The target was a DUF1801 domain-containing protein.

Target sequence: MGDVTEYYATLPADVRELFDGMRRRALELVPDAVEGRSYGMPALLYRGKGLLSTMQAKTHLAVYPFSGTVVGQVADRLPGFSLSSGTIRFSVDHPLPAEVVDDLIELRVREIDGA

Starting minibinder sequence: MAEEVLALFKAEHAASDRHRGIIVELKKEAAIPDPERRRGQLAVALSIIEDYLEGNGLDFEAFMERVRRN

Predicted complex (target, then binder):
Amino acid sequence: MGDVTEYYATLPADVRELFDGMRRRALELVPDAVEGRSYGMPALLYRGKGLLSTMQAKTHLAVYPFSGTVVGQVADRLPGFSLSSGTIRFSVDHPLPAEVVDDLIELRVREIDGA
Amino acid sequence: MAEEVLALFKAEHAASDRHRGIIVELKKEAAIPDPERRRGQLAVALSIIEDYLEGNGLDFEAFMERVRRN
């Protein structure tokens, strides 16, 4: 059982379902991605680098695209969300737009492949 | 700054996968030769360190103040 799958099994059902949707989409877009850990967090890895991690914190949910460049590239499409250079925060009641999630993943893949 | 973050974060005595995993990534980031790429990767690490410290009841802003002081 993979590290992301094990982590998601510990989460409340609504959070797990939301994260499962994001993971499923990432694996559709990036079939070569595998479950592992990055920064000690459960994460999808692509070519040995962090692709995407989603975590529940005390007061929010977070997605980690492992790239401040990628966060910056989608920032103007995320009004009303709390952003840092490595984190996008959201909630079950205010999820990320599906097309932004797709772009996070695709932009990170391009960044990893172009490196 | 990446080396100062690494040194201070390593001084946190925690036997956890998160702490060890963050140290591994900070070492890689400190070795990036291009200053702009190094700075960008450090920002990612700091976002993750923030969540780690606050999840353990530690104050991220106090940590950053110590980093800036060194």

All structures and outcomes described here were computed predictions, not measurements.

With D51E in place, the first candidate was predicted to bind better than the starting design and became the incumbent. In binder helix 3, Asp51 had formed a salt bridge with target Arg89 and both packed against and hydrogen-bonded to Tyr64. Glu51 kept the bridge and the packing, hydrogen-bonded to target His60 instead, and also lay against Thr87. Its extra methylene probably gave the carboxylate a more suitable reach.

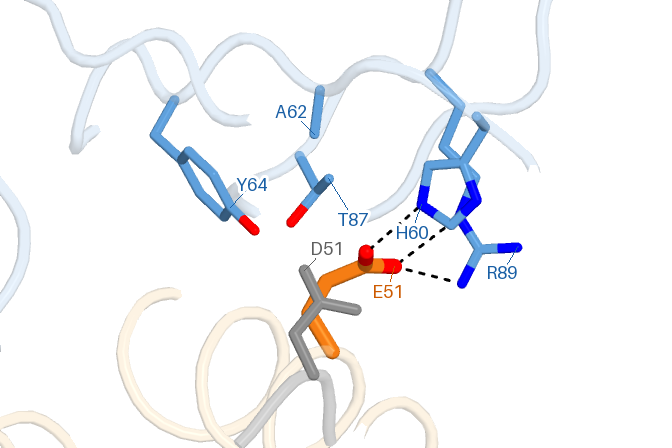
D51E is shown with the old side chain in gray, the new one in orange, and target residues including His60, Tyr64 and Arg89 in blue. The close-ups each come from a single predicted structure, whose polar contacts are dashed; the description keeps to bonds found in a majority of the models.

When it came to E51L, predicted binding got far worse. The candidate could not be placed reliably on the target, so its contacts were unknown. Leucine, however, had no group able to replace the glutamate's bonds to target His60 and Arg89.

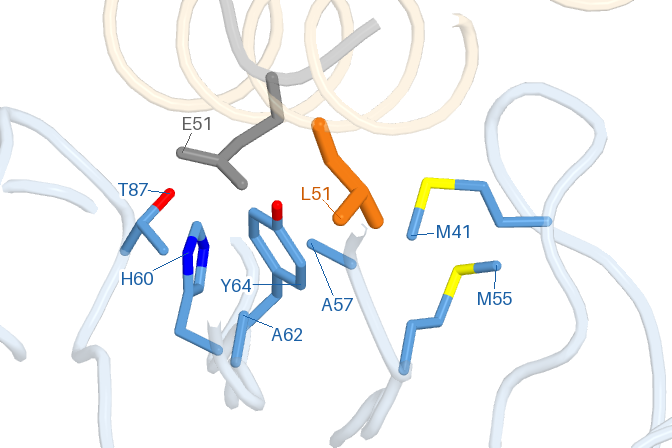
E51L is shown near target Met41, His60, Tyr64 and Thr87.

Following E51T, modelled binding was sharply reduced, again without a dependable bound arrangement. Threonine was polar but short and uncharged, which suggested that a hydroxyl could not stand in for the carboxylate. The incumbent kept Glu51.

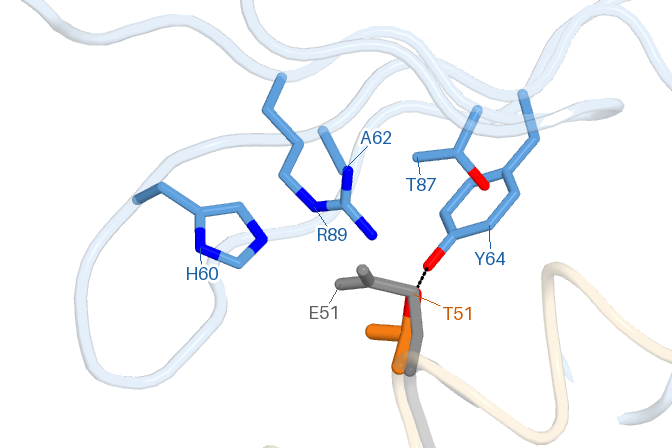
E51T is shown with target His60, Tyr64 and Arg89.

With R18E and A43G in place, the binder was expected to bind less well, and neither swap was kept. Arg18 in helix 2 had rested against target Gly40 and Met41, whereas Glu18 found no stable partner. In helix 3, Gly43 gained a backbone hydrogen bond to target Ser85, Val44 reached target Tyr39, and Glu50 replaced Glu54 in a salt bridge with target Arg89. Losing the arginine may have outweighed the gains, although the swaps were not separated.

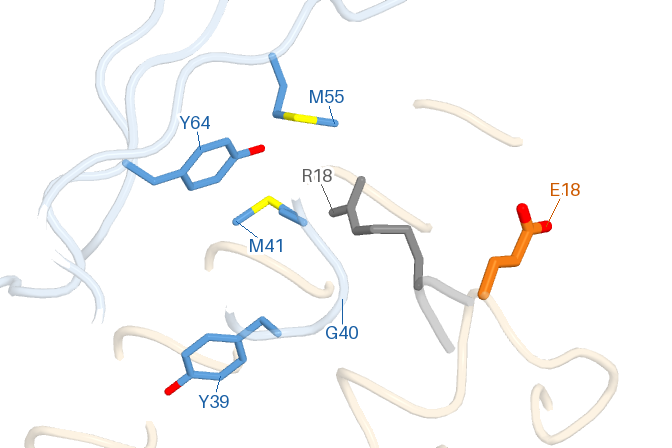
R18E is shown with target Tyr39, Gly40 and Met41.

For S47D with G57D, predicted binding got worse, and the incumbent stood. Ser47 in helix 3 had hydrogen-bonded to a target loop at Ser84, Gly86 and Thr87; Asp47 bonded to Ser84, Ser85 and Gly86 instead. Asp57, in a binder loop, gained a salt bridge with target Lys58, but binder Glu51 lost its packing and Glu54 its bridge. A charged group at position 47 may have disturbed the seating of the helix.

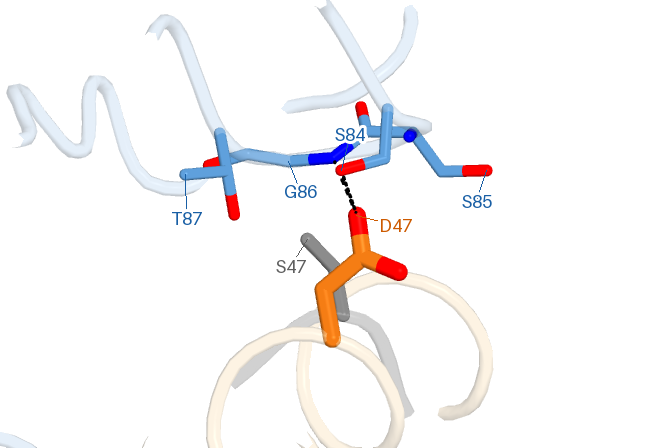
S47D is shown beside the target loop from Ser84 to Thr87.

Following E51L and E54I, computed binding was greatly reduced, and no reliable complex emerged. Both helix 3 glutamates had paired with target Arg89, and hydrophobic replacements presumably left that charge without suitable partners. The pair was discarded.

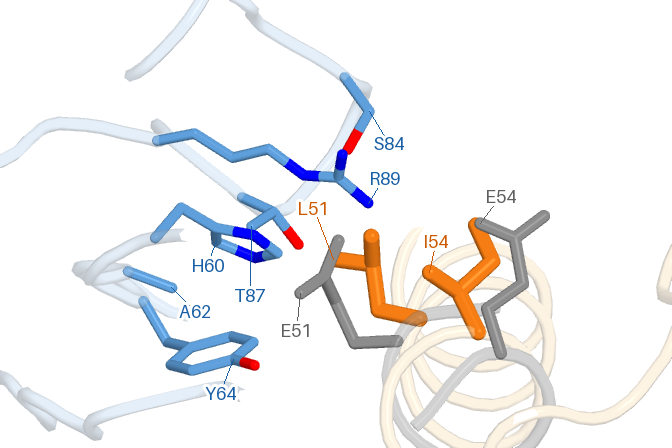
E51L and E54I are overlaid on the earlier design's pose, near target His60, Tyr64 and Arg89.

With G21S in place, the binder was predicted to bind far worse, and its position on the target became uncertain. Gly21 in helix 2 had only grazed target Tyr39 and Gly40. Its value probably lay in allowing a close approach that left no room for even a small side chain, and it was retained.

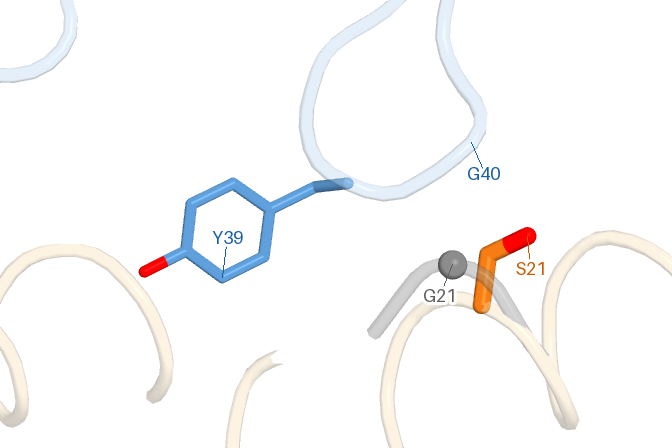
G21S is shown next to target Tyr39 and Gly40.

In the case of L8I, predicted binding got better, and this candidate became the incumbent. Neither leucine nor isoleucine at this helix 1 position touched the target consistently, so the contacts did not explain the gain.

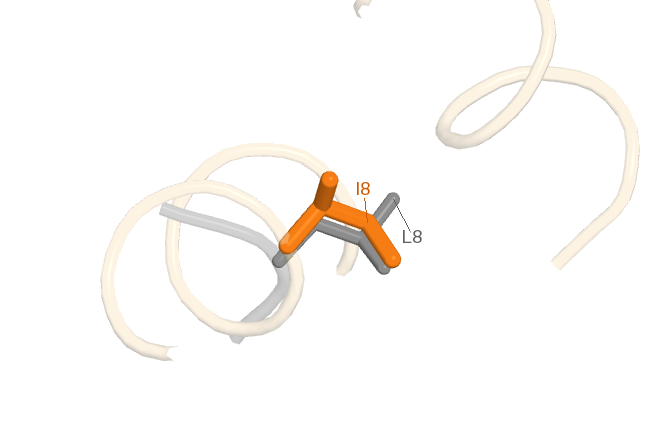
L8I is shown with no target residue close enough to draw.

Following E51D, modelled binding was reduced. Binder Asp51 still paired with target Arg89 and hydrogen-bonded to Tyr64, but it gave up the bond to His60 and the packing against Tyr64 and Thr87. This reversal of the first swap again suggested that length mattered as well as charge, and Glu51 stayed.

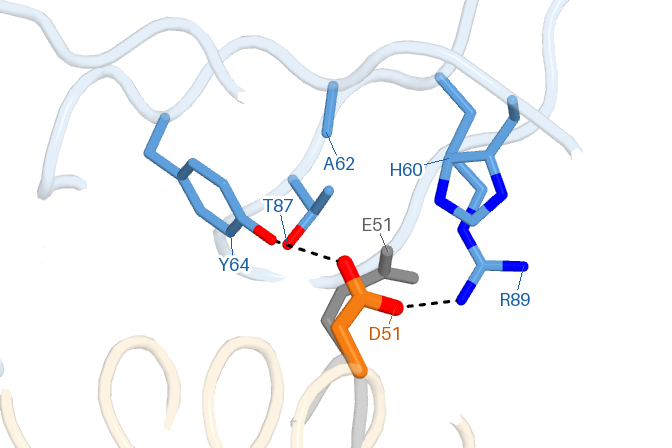
E51D is shown with target His60, Tyr64, Thr87 and Arg89.

With G40R and G57D in place, the binder was expected to bind better, and both swaps were carried forward. Position 40 in helix 3 made no lasting target contact before or after, while Asp57 added a salt bridge to target Lys58. That bridge was a plausible contributor, as was arginine's greater tendency than glycine to form a helix, but neither was isolated. The result also made S47D the likelier liability in the earlier pairing with G57D.

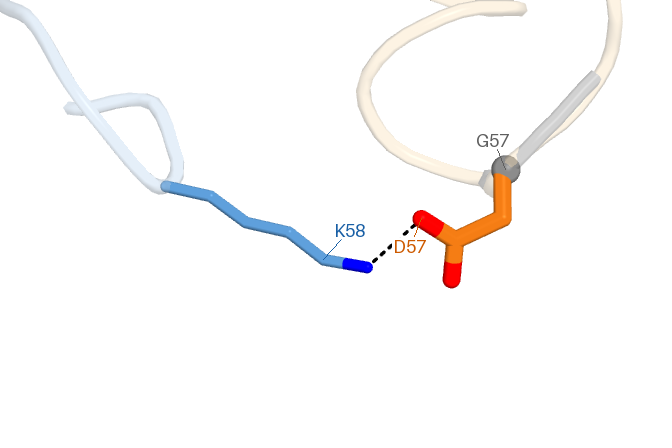
G57D is shown with target Lys58.

When it came to G21Y and A45M, predicted binding got far worse, with no trustworthy placement of the binder. Gly21 and helix 3 Ala45 had both brushed target Tyr39, and larger side chains probably crowded it. This agreed with G21S, although the methionine's share was unknown. Neither swap was kept.

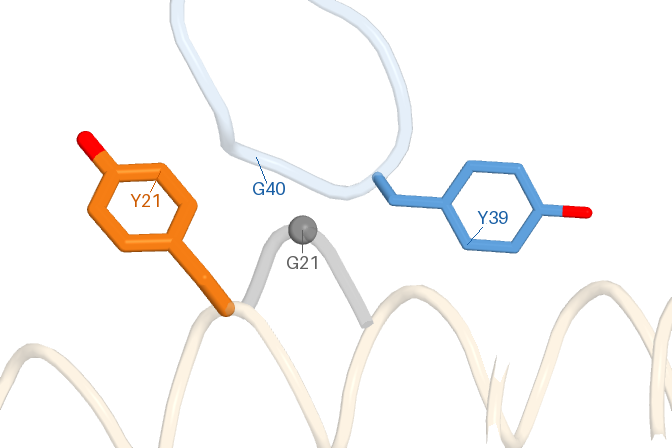
G21Y is shown next to target Tyr39 and Gly40.

Following E51M, computed binding was greatly reduced, and the incumbent stood. Met51 still lay against target Tyr64 but lost His60, Thr87 and Arg89. Binder Ser47 also lost its hydrogen bonds to target Ser84 and Gly86, and Val44 traded target Ser67 for Tyr39. Length without a carboxylate appeared insufficient to hold helix 3 in place.

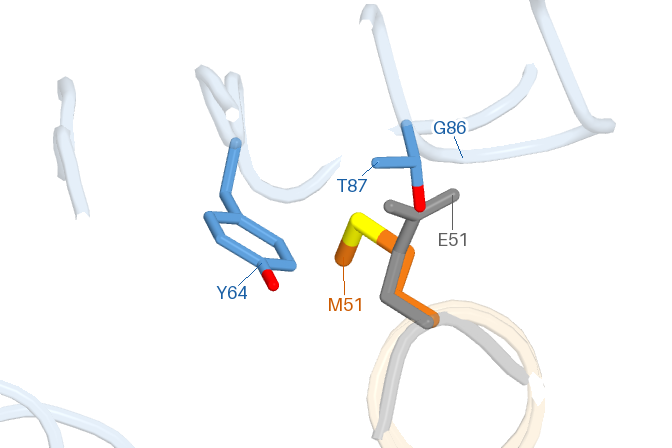
E51M is shown near target Tyr64, Gly86 and Thr87, with the old binder overlaid on the new pose.

With R18L and I22F in place, the binder was predicted to bind far worse, and both swaps were dropped. In helix 2, Arg18 had packed against target Met41 and Ile22 against target Tyr39. Leucine may have lacked the reach, or phenylalanine may have been too bulky, but no dependable structure was available to tell these apart.

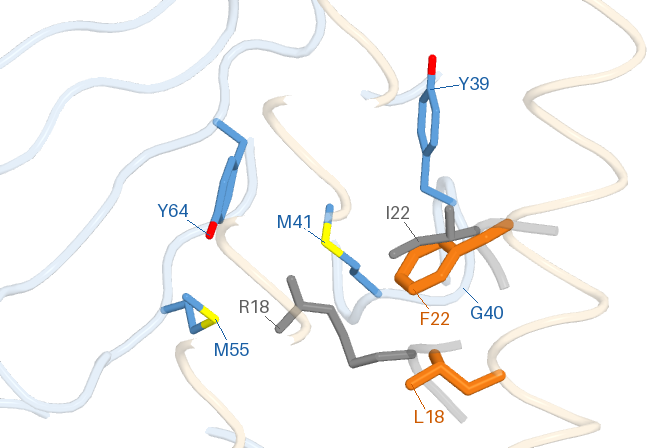
R18L and I22F are shown with target Tyr39, Gly40 and Met41.

For R18T alone, predicted binding got worse. Binder Thr18 merely skimmed target Tyr39 and Gly40 and no longer reached Met41. In line with the glutamate and leucine candidates, this suggested that arginine's long side chain suited the site, and Arg18 remained.

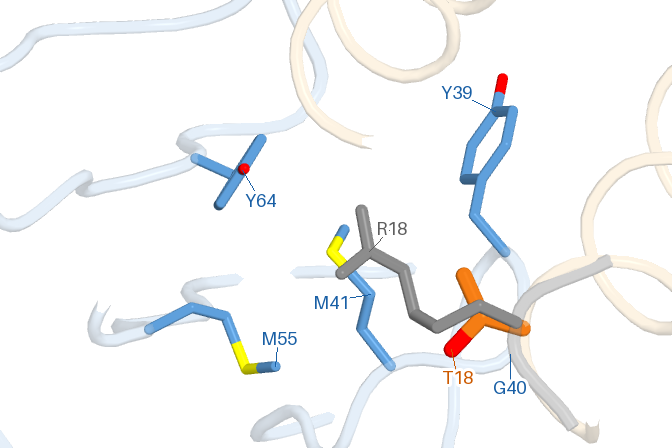
R18T is shown with target Tyr39, Gly40 and Met41.

Following H19G and E29I, both in helix 2, modelled binding was enhanced, and the candidate became the incumbent. Position 19 had no regular target contact in either form, and Ile29 exchanged the glutamate's hydrogen bond to target Tyr39 for a glancing touch. Elsewhere, binder Arg18 gained a hydrogen bond to the Tyr39 backbone and packing against target Gly40, while binder Ala45 settled against Tyr39. The pair may have let this target loop sit more snugly, though neither swap could be credited alone.

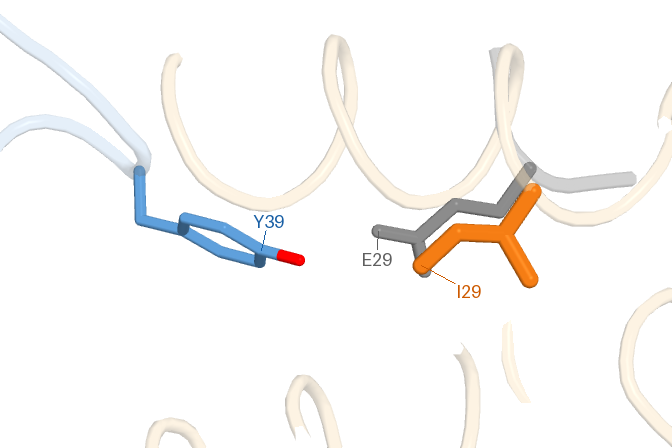
E29I is shown with target Tyr39.

With E54D in place, the binder was expected to bind about as well as the incumbent, which was retained. Glu54 in helix 3 had bridged to target Arg89, whereas the shorter Asp54 only grazed target Lys58. That bridge therefore seemed dispensable, perhaps because binder Glu51 still engaged the arginine.

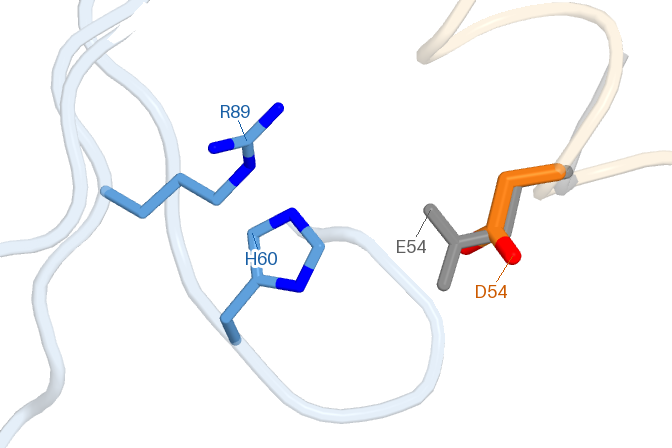
E54D is shown with target His60 and Arg89.

When it came to V44F and D57G, predicted binding got far worse, and neither was adopted. Phe44 in helix 3 kept the valine's contacts with target Phe66 and Ser67 and added Tyr39 and Gly86. However, binder Ser47 lost its packing against Gly86 and its hydrogen bonds to target Ser84 and the Thr87 backbone. Gly57 also gave up the bridge to target Lys58, so either swap could have contributed.

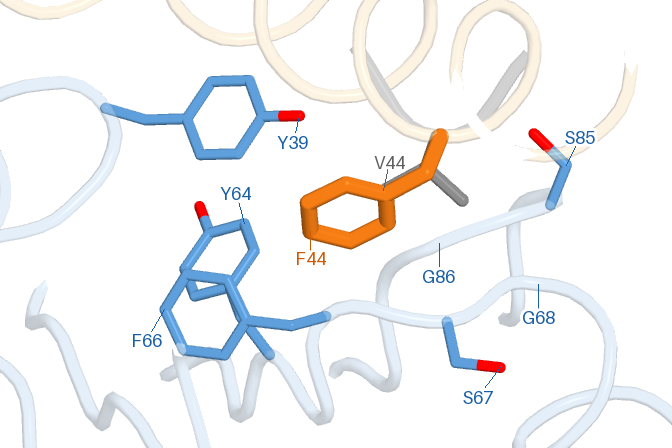
V44F is shown among target Tyr39, Tyr64, Phe66, Ser67 and Gly86.

Following V44F alone, computed binding was again greatly reduced, so this swap sufficed for a large loss even with binder Asp57 present. The ring made the same added contacts, and binder Ala43 gained a backbone hydrogen bond to target Ser85, but Ser47 lost its bonds to target Ser84 and Thr87. The extra bulk probably displaced the serine from that loop, and Val44 was kept.

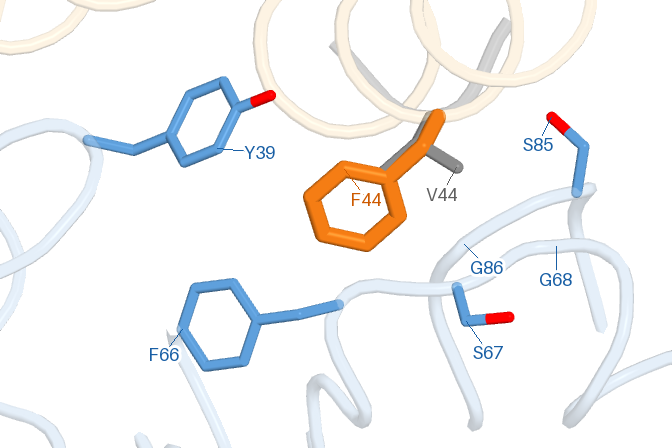
V44F is shown with target Tyr39, Phe66, Ser67, Ser85 and Gly86.

The best candidate overall carried L8I, H19G, E29I, G40R, D51E and G57D. It had a confidently modelled interface and was predicted to bind far better than the starting design.

Final sequence: MAEEVLAIFKAEHAASDRGRGIIVELKKIAAIPDPERRRRQLAVALSIIEEYLEGNDLDFEAFMERVRRN

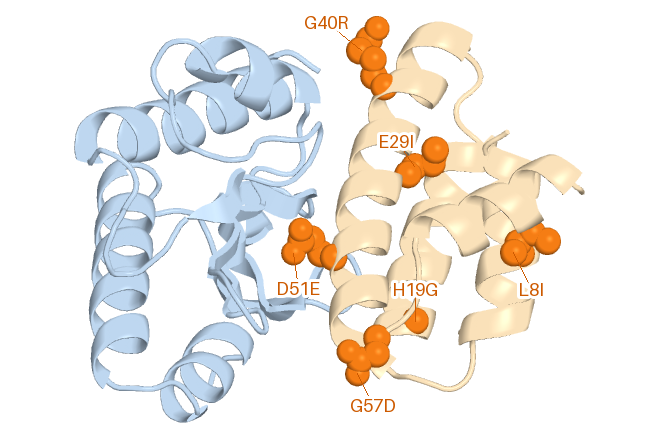
The final complex is shown with the target in pale blue, the binder in pale orange, and side chains that differ from the start as orange spheres.

Overall, the predictions favored an interface carried by binder helices 2 and 3. Position 51 called for glutamate, long and acidic enough to engage target His60, Tyr64, Thr87 and Arg89 together. Position 47 appeared to suit a small hydroxyl side chain facing the target's Ser84 to Thr87 loop, and position 44 a compact hydrophobic one against target Phe66 and Ser67. Binder Ile48, which was never varied, packed among target Tyr39, Met41, Tyr64 and Phe66.

Against the target's Tyr39 to Met41 loop, the predictions favored a long arginine at binder position 18 and glycine at 21, with Ile22, Glu25 and Ala45 lining the tyrosine. An acid at 57 paired with target Lys58, although its benefit was not isolated, and position 54 tolerated either acid. The changes to avoid were shortening or neutralizing Glu51, shortening Arg18, adding bulk at 21 or 44 and, less certainly, placing an acid at 47.